The target is an MmcQ/YjbR family DNA-binding protein from Sphingosinicellaceae, and the sequence used may be a single domain of it. The site is a mostly helical surface with adjoining loops, where hydrophobic and charged side chains lie close together. The binder is a nanobody of 122 residues, numbered sequentially along its chain and not by an antibody scheme. All structures and binding outcomes here are computed, not measured.

Target sequence: MPNDLAALESRLRARALAYPEAWEDFPWGERVVKVRKKIFLFLYRTDEALTAGTKLPVSHEFARMFDACTPTGYGLGKSGWITTRLTPATDFDPGLLEDWLDESYRTIAPRTLVKSLP

Starting nanobody: QVQLQESGGGLVQAGGSLRLSCAASGSILGYRLWGWYRQAPGKEREFVATITWGGRTYYADSVKGRFTISRDNAKNTVYLQMNSLKPEDTAVYYCAVIFLPTDPSGEAKRYWGQGTQVTVSS

Predicted complex (target, then binder):
């Protein structure tokens, strides 16, 4: 079944903003979600694709197995950032993006906030 | 801290099945990935299957539809059911559990089993 990119964007955005002290910003016109001053999610959609960026110190090596996933540009890939690009036709489990969102948040957020998570 | 013990490997004819087990000692609460990798002679270690902390399962394309990973939290054990085995599945299979980094070095904490041999004859 084709991906509904708008619905997926809304799902990921809502999940990201539910984390403690998460807030969204548009520092160059594209959505990021931050905790304190640090980005833990890049999330933006065009007519052609939904793009999500997450910091994956653990999952980055297995993420590279998916055609949809590449090391994030501008040197961020060296620090474990992975960009995932989904078209309507891309066969990819959106639940994996939610797992990666959780990994990214736990990597970026202060330890006190992470301890408050289940 | 964490020790992993694999079992269930062996010799099997093509088309056959095996079930691998990986028992973890102690608590592994909060892992990110718990799964299986394999390494054939002369090749790099490759991903086979994983179960995430949230319970989602993922598979390498080469094993999709044939292998199933599952988890028994009460027994602190992950399983790999391998069906429709092919000679190219022959490898040492390693169990691994992986946690987020805990120190400034930023390196993930990885715990590996010693491996179990799977040999699929034609």
């Amino acid at each position: 079944m084709p991906n509904d990119l708008a619905a997926l964007e809304s799902r990921l955005r809502a999940r990201a903003l539910a984390y403690p002290e998460a807030w969204e910003d548009f520092p160059w016109g594209e959505r990021v979600v931050k905790v304190r001053k640090k980005i833990f999610l890049f999330l933006y959609r065009t007519d052609e694709a939904l793009t999500a960026g997450t910091k994956l110190p653990v999952s980055h090596e297995f993420a590279r197995m998916f055609d949809a996933c590449t090391p994030t540009g501008y040197g961020l890939g060296k620090s474990g950032w992975i960009t995932t690009r989904l078209t309507p036709a891309t066969d990819f489990d959106p639940g994996l993006l939610e797992d990666w969102l959780d990994e990214s948040y736990r990597t970026i957020a202060p330890r006190t906030l992470v301890k408050s998570l289940p | 801290q964490v020790q992993l013990q694999e079992s269930g490997g062996g010799l099997v004819q093509a088309g056959g099945s095996l079930r691998l087990s990986c028992a973890a000692s102690g608590s592994i609460l909060g892992y990110r990935l718990w799964g299986w990798y394999r390494q054939a002679p002369g090749k790099e270690r490759e991903f086979v299957a994983t179960i995430t902390w949230g319970g989602r399962t993922y598979y390498a394309d080469s094993v999709k539809g044939r292998f199933t990973i599952s988890r028994d939290n009460a027994k602190n054990t992950v399983y790999l059911q391998m069906n429709s085995l092919k000679p190219e599945d022959t490898a040492v299979y390693y169990c691994a559990v992986i946690f987020l980094p805990t120190d400034p070095s930023g390196e993930a904490k990885r715990y590996w089993g010693q491996g179990t041999q799977v040999t699929v004859s034609s």

The first step is R32G+L33T+I98V. All three original binder residues lie against target Val58. In CDR1, Arg32 also touches target Glu103 and forms a salt bridge with target Asp102, while Leu33 reaches target Phe62. The variant heavily underperforms the starting design in silico and has no reliable pose. Shrinking three side chains around Val58 probably removes too much hydrophobic contact, though the edits cannot be judged separately.

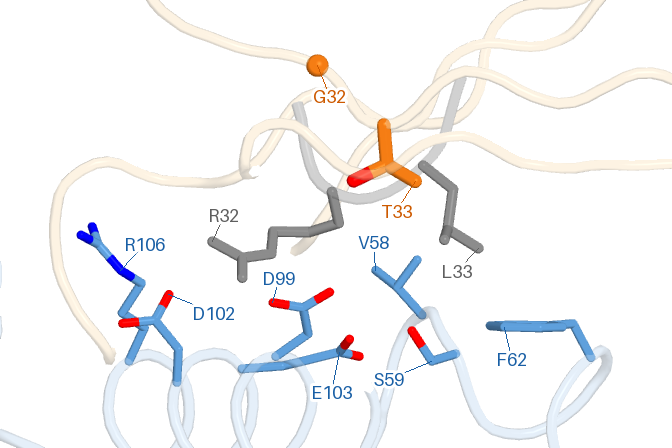
R32G and L33T overlaid on the earlier pose near target Val58, Phe62 and Asp102, with old side chains gray, new ones orange and target residues blue. Dashes in these pictures mark polar contacts in a single prediction; the text counts only contacts that most of the models share.

The next step, D103E, lengthens a CDR3 aspartate that has no consistent contact with the target. Predicted affinity increases, and this becomes the best design so far. The binder's new Glu103 grazes target Arg111, so the extra methylene may bring its negative charge nearer that positive side chain.

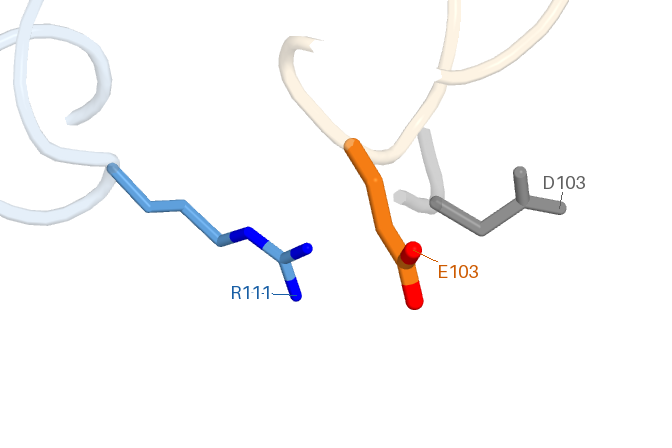
D103E near target Arg111, with the old binder overlaid on the new pose.

R56I+I98F+P104Q edits CDR2 and CDR3. Binder Arg56 forms a salt bridge with target Asp99 and a hydrogen bond to the backbone of target Gly95. Binder Ile98 touches target Val58, and binder Pro104 has no regular partner. The calculation disfavors the set. Ile56 rests on target Leu96, Phe98 stays on Val58 and Gln104 remains free. Losing the arginine's polar bonds, along with the bond from binder Tyr58 to target Asp93, is a plausible cause.

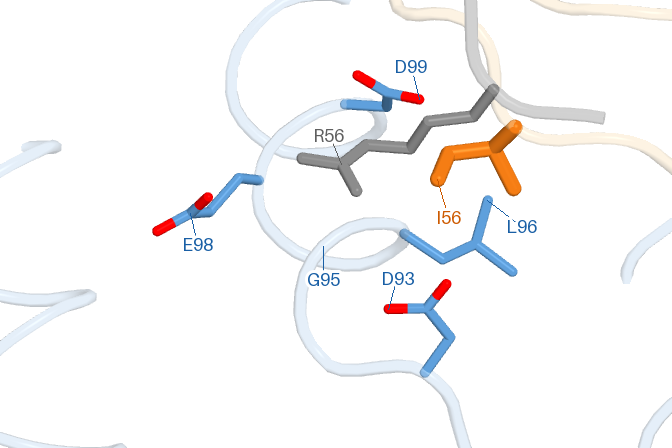
R56I beside target Asp93, Gly95, Leu96 and Asp99.

T52L replaces a CDR2 threonine that, in the current model, only brushes target Asp99. The edit is expected to reduce affinity and is set aside. Leu52 sits against Asp99 and binder Leu33 gains contact with target Phe62, so the contacts do not explain the drop.

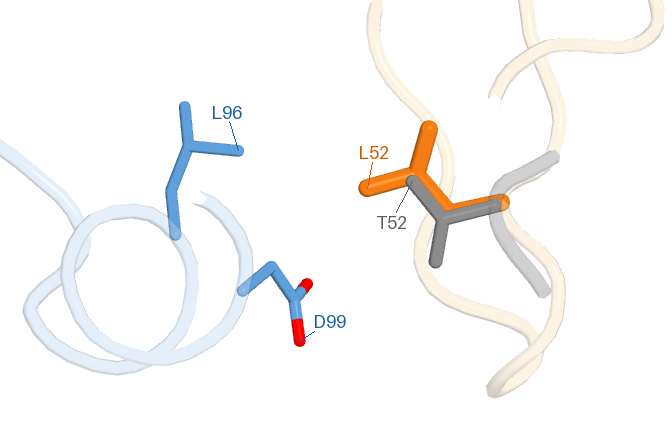
T52L beside target Leu96 and Asp99.

In R56Q+Y58M+L100V, binder Arg56 starts out bonded to target Gly95 and Asp99. Binder Tyr58 lies against target Phe62 and Leu96 and hydrogen-bonds to target Asp93, while binder Leu100 touches target Val58, Glu103 and Arg106. The combination is predicted to be very damaging, and no dependable pose emerges. Giving up a charge, an aromatic ring and some hydrophobic reach probably weakens both CDR2 and CDR3.

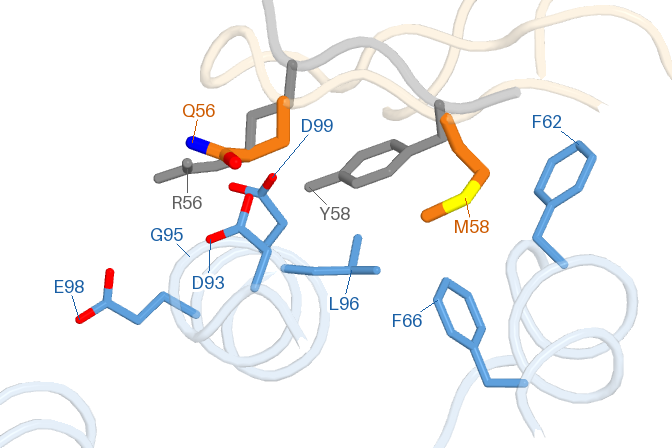
R56Q and Y58M among target Phe62, Asp93, Leu96 and Asp99.

T102Q+R110Y alters two CDR3 residues: Thr102, which has a backbone hydrogen bond with target Arg111, and Arg110, which pairs with target Glu61. Predicted affinity decreases sharply. The binder cannot be placed with confidence, leaving the cause uncertain, although tyrosine cannot reproduce the salt bridge.

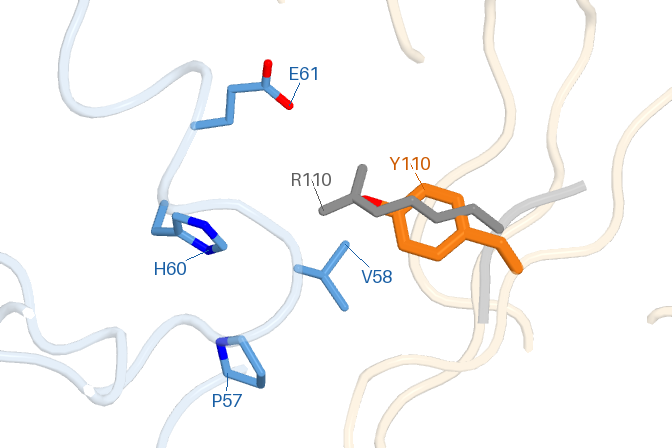
R110Y near target Pro57, Val58, His60 and Glu61.

The following step is Y58D+T102P. Binder Tyr58 contacts target Phe62, Leu96 and Asp93, and binder Thr102 has its backbone bond with target Arg111. The pair is strongly disfavored by the calculation, with no trustworthy pose. An aspartate would put negative charge beside Asp93 and hydrophobic side chains, and proline could distort CDR3. Either might be responsible.

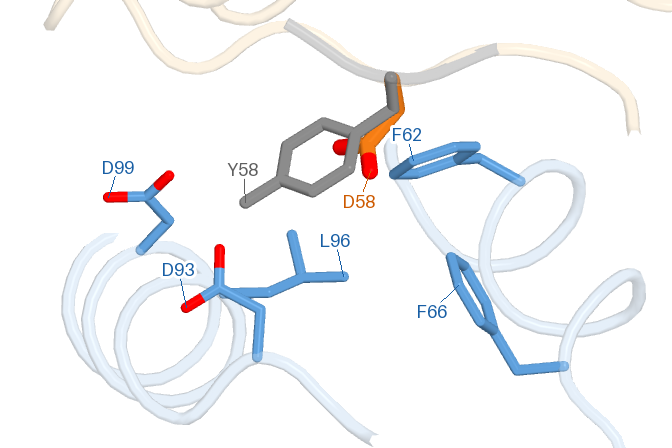
Y58D overlaid on the earlier pose near target Phe62, Asp93 and Leu96.

T102D changes that same threonine, with its backbone link to target Arg111, on its own. The edit is predicted to be tolerated, with essentially no change, and the D103E design stays in place. The new aspartate only skims Arg111, so any charge attraction may just offset the lost hydrogen bond.

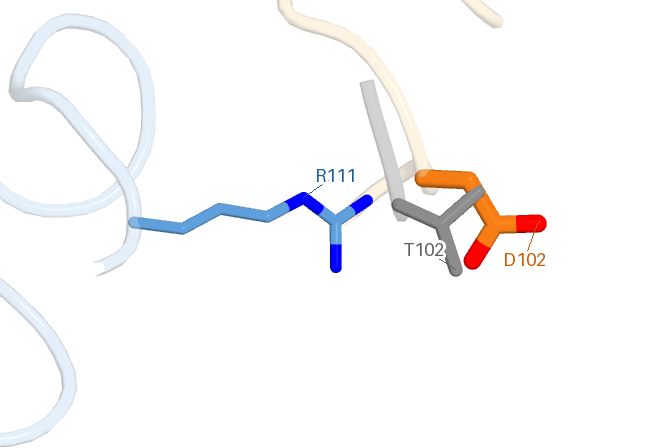
T102D beside target Arg111.

R32I+T102D+A108P combines that edit with two others. Binder Arg32 touches target Val58 and Glu103 and pairs with target Asp102, but also lies near the positive target Arg106. Binder Thr102 bonds with target Arg111, and binder Ala108 touches Val58. This variant outperforms the best design so far in silico, and all three edits carry forward.

Ile32 keeps the Val58 and Glu103 contacts, the binder's Asp102 keeps the backbone bond, and Pro108 lies on Val58. Relief of repulsion from Arg106 and a stiffer CDR3 may outweigh the lost salt bridge and the lost bond from binder Tyr58 to target Asp93. No single edit can be credited.

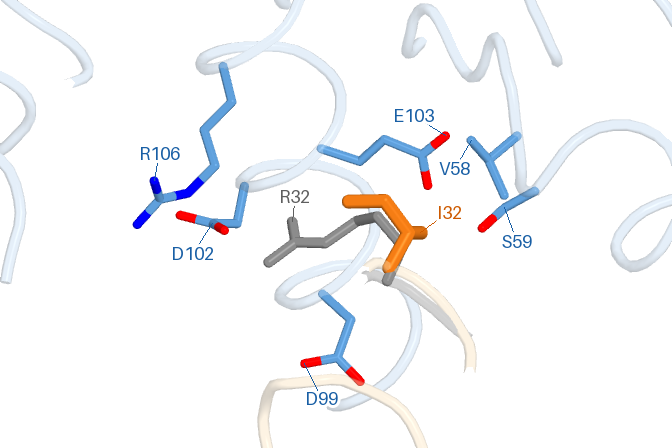
R32I among target Val58, Asp102, Glu103 and Arg106.

T52E+F99S replaces binder Thr52, now hydrogen-bonded to target Asp99, and binder Phe99, which lightly contacts target Val58. A large loss of affinity is predicted, and the pose becomes uncertain. Glutamate would face a like charge at Asp99, and the phenylalanine may have helped support CDR3.

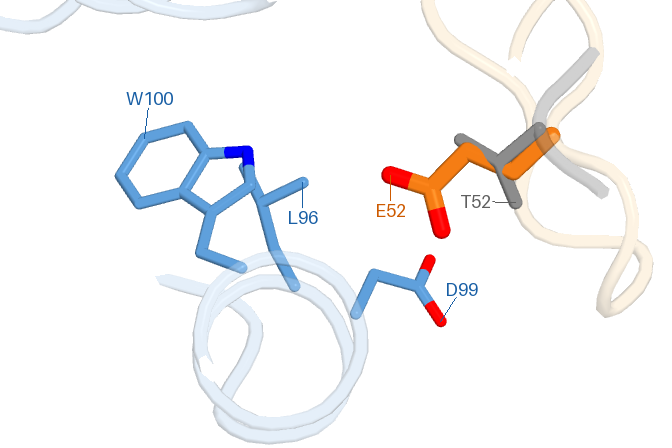
T52E overlaid on the earlier pose near target Leu96, Asp99 and Trp100.

T52L returns on the updated background, where the binder's threonine hydrogen-bonds to target Asp99. Here it is predicted to be advantageous and is kept. Leu52 lies against Asp99, and binder Tyr58 regains its hydrogen bond to target Asp93. That recovery may help, but the opposite results for one edit suggest that its value depends on the rest of the binder.

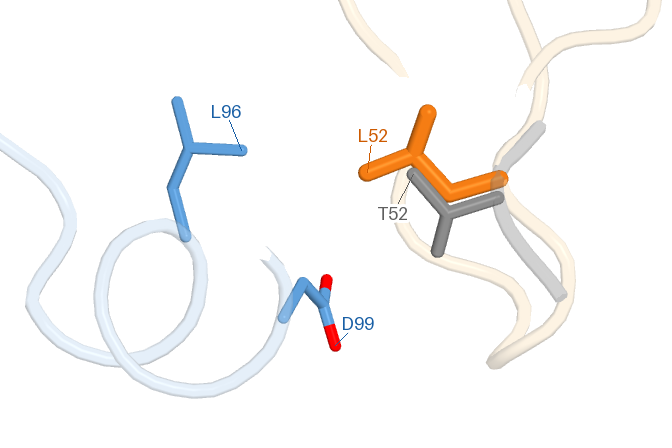
T52L next to target Leu96 and Asp99.

Next comes T50Y+Y58W+L100I. Binder Thr50 touches target Phe62; binder Tyr58 contacts target Phe62, Phe66, Leu96 and Asp93; and binder Leu100 spans target Pro57, Glu103 and Arg106. The variant underperforms by a wide margin in silico. Tyr50 stays on Phe62, but Trp58 moves to target Met65 and Phe66 without the Asp93 bond, and Ile100 retains only Arg106. The larger rings may crowd each other, while isoleucine seems to cover less surface.

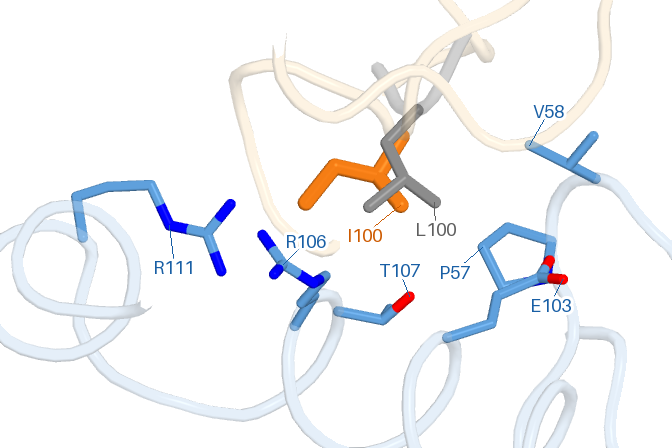
L100I near target Pro57, Glu103 and Arg106.

L52I+F99M+P108L swaps hydrophobic residues for others. Binder Leu52 rests on target Asp99, while binder Pro108 and, marginally, Phe99 touch target Val58. The swaps are expected to reduce affinity greatly, and no convincing pose is found. Side-chain shape or loop rigidity may matter here, but the contacts cannot settle it.

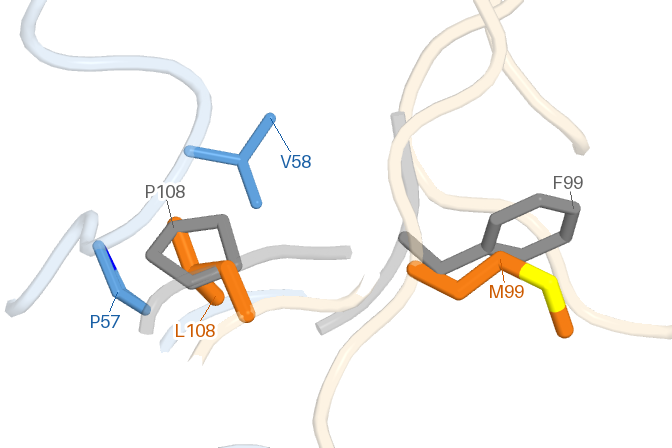
P108L and F99M near target Pro57 and Val58.

I32W enlarges the CDR1 residue that sits against target Val58. Predicted affinity falls steeply. Trp32 hardly reaches Val58, and binder Tyr31 takes up contact with it and with target Glu103. In CDR3, Leu100 loses target Arg106, Pro101 loses target Pro57, and Pro108 slides from Val58 to Pro57. The indole appears too bulky to fit without disturbing both loops.

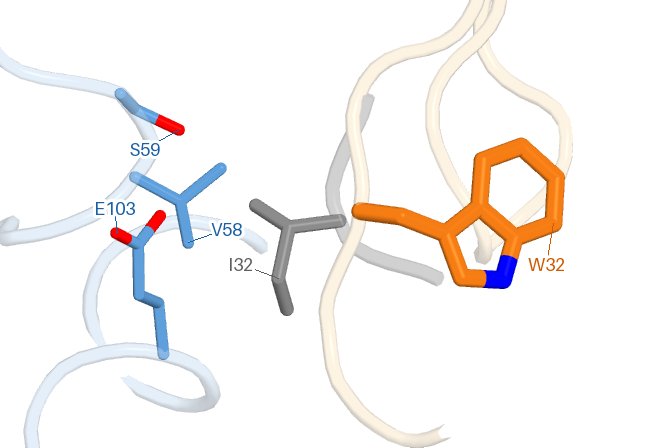
I32W beside target Val58, Ser59 and Glu103.

I32K+R56E+L100S touches all three CDRs. Binder Ile32 contacts target Val58, binder Arg56 forms salt bridges with target Asp93 and Asp99, and binder Leu100 covers target Pro57, Glu103 and Arg106. The calculation strongly disfavors the result and gives no reliable pose. Reversing the charge between the aspartates is a likely cost, as is making two hydrophobic positions polar.

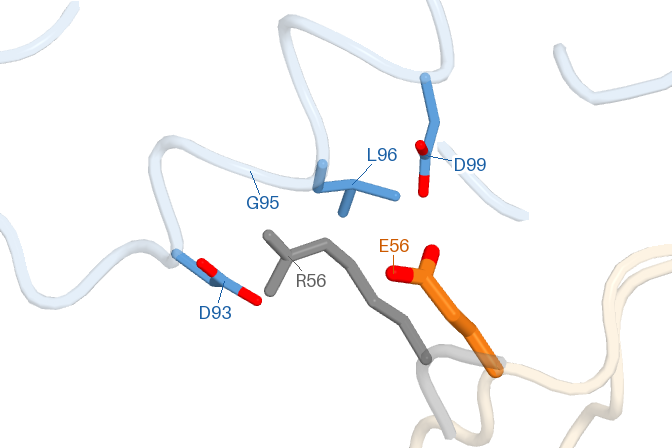
R56E near target Asp93, Gly95 and Asp99.

T50V+L52F edits the CDR2 residues that touch target Phe62 and Asp99, respectively. The pair is predicted to be highly damaging. Val50 keeps its contact, and Phe52 spreads across target Phe62, Leu96, Asp99 and Trp100. However, binder Leu33 leaves Phe62, and binder Arg56 trades target Asp93 for Glu98. The ring may gain its contacts by displacing its neighbors, although the valine could also contribute.

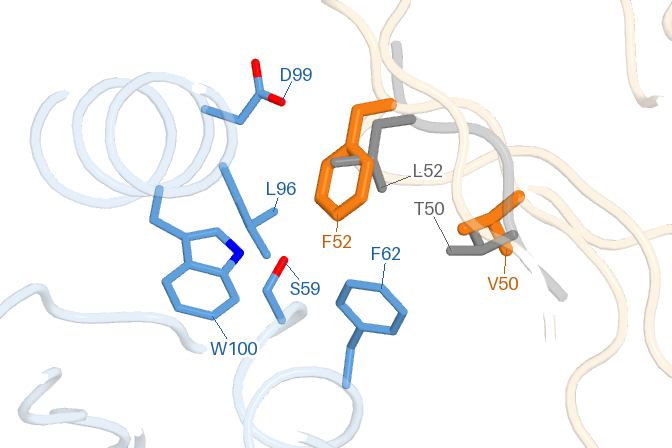
L52F and T50V among target Phe62, Leu96, Asp99 and Trp100.

Y58M, made alone, replaces the binder tyrosine that lies on target Phe62, Phe66 and Leu96 and bonds to target Asp93. Predicted affinity decreases. Met58 preserves the hydrophobic contacts but cannot make the hydrogen bond, and binder Thr50 loses Phe62. A salt bridge from binder Arg110 to target Glu61 appears without making up the difference. Tyrosine's ring and hydroxyl together probably suit this spot better.

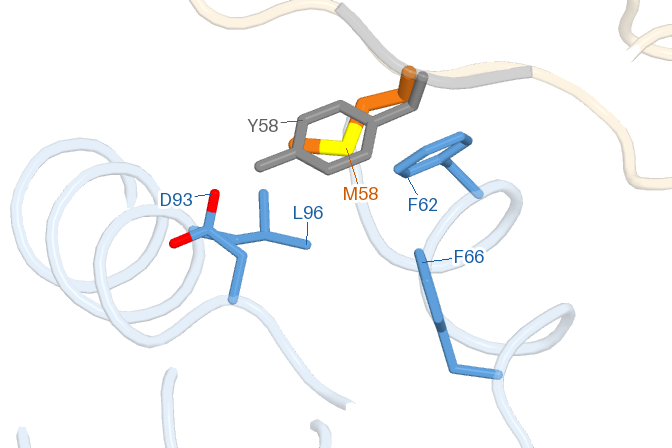
Y58M among target Phe62, Phe66, Asp93 and Leu96.

L52W puts tryptophan in place of the binder leucine resting on target Asp99. It underperforms the best design so far by a large margin in silico. Trp52 reaches target Ser59, Leu96 and Trp100, while binder Thr50 and Tyr58 both lose target Phe62. As with phenylalanine, a large ring here seems to pull other binder residues off Phe62.

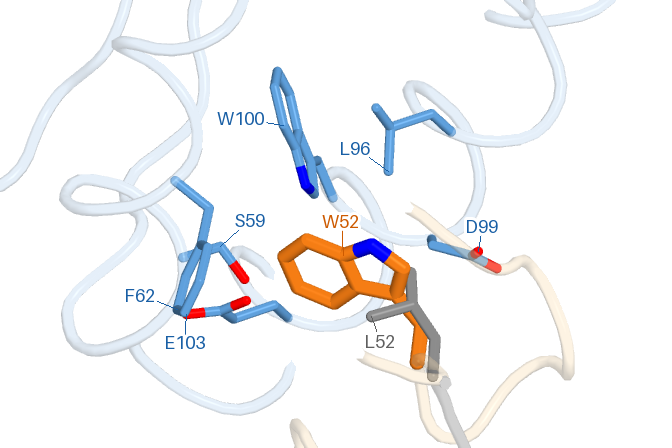
L52W among target Ser59, Phe62, Leu96 and Trp100.

G54S+S105G changes a CDR2 glycine and a CDR3 serine, neither of which has a lasting target contact. The pair is expected to enhance affinity and is retained. Ser54 hydrogen-bonds to target Asp99, while Gly105 stays clear of the target. The new bond is the likeliest reason, supplying a hydroxyl like the one lost with Thr52, but an effect of glycine on CDR3 cannot be excluded.

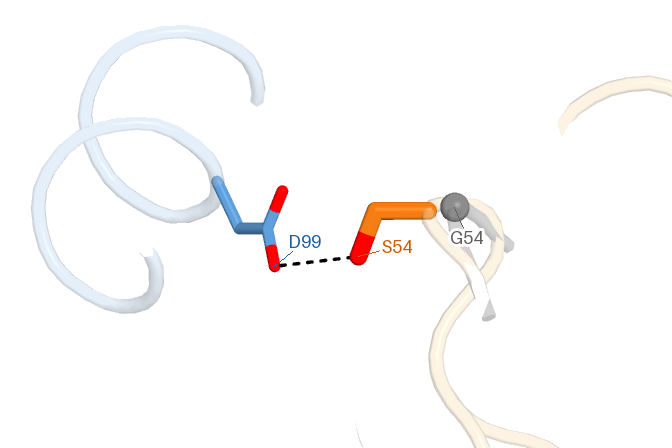
G54S beside target Asp99.

This is the best design overall, carrying R32I+T52L+G54S+T102D+D103E+S105G+A108P. It far outperforms the starting nanobody in silico, and its interface is modelled with confidence.

Final nanobody: QVQLQESGGGLVQAGGSLRLSCAASGSILGYILWGWYRQAPGKEREFVATILWSGRTYYADSVKGRFTISRDNAKNTVYLQMNSLKPEDTAVYYCAVIFLPDEPGGEPKRYWGQGTQVTVSS

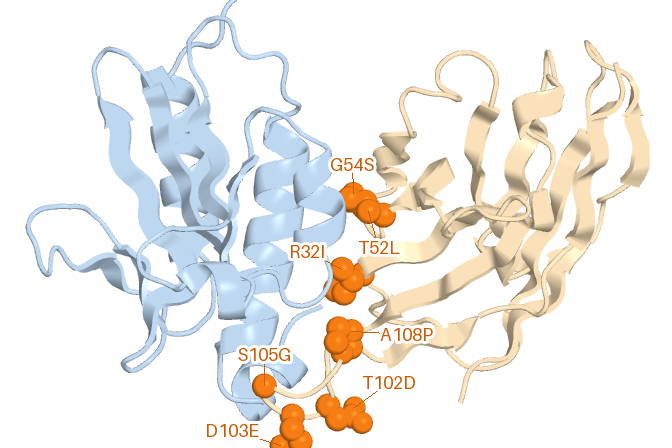
The final complex, with the target pale blue, the binder pale orange and side chains that differ from the start as orange spheres.

The predictions favor a binder that covers two hydrophobic patches with well-fitted side chains. Around target Pro57 and Val58, they favor medium-sized aliphatic residues and prolines: binder Ile32, Leu33, Ile98, Leu100, Pro101 and Pro108. Target Phe62, with nearby Met65, Phe66 and Leu96, is covered by binder Leu33, framework Phe47, Thr50 and Tyr58, whose hydroxyl also reaches target Asp93.

Target Asp93 and Asp99 call for positive charge and hydrogen-bond donors, supplied by binder Arg56 and Ser54, with leucine favored at binder position 52 once the other positions suit it. Glutamate at binder position 103 is also favored, although its contact with target Arg111 is faint and absent from the final model.

The calculations argue against large rings at binder positions 32 and 52, and against replacing Tyr58. On the weaker evidence of combined edits, they also discourage removing Arg56, placing acids near the target's aspartates, and trimming several hydrophobic contacts at once.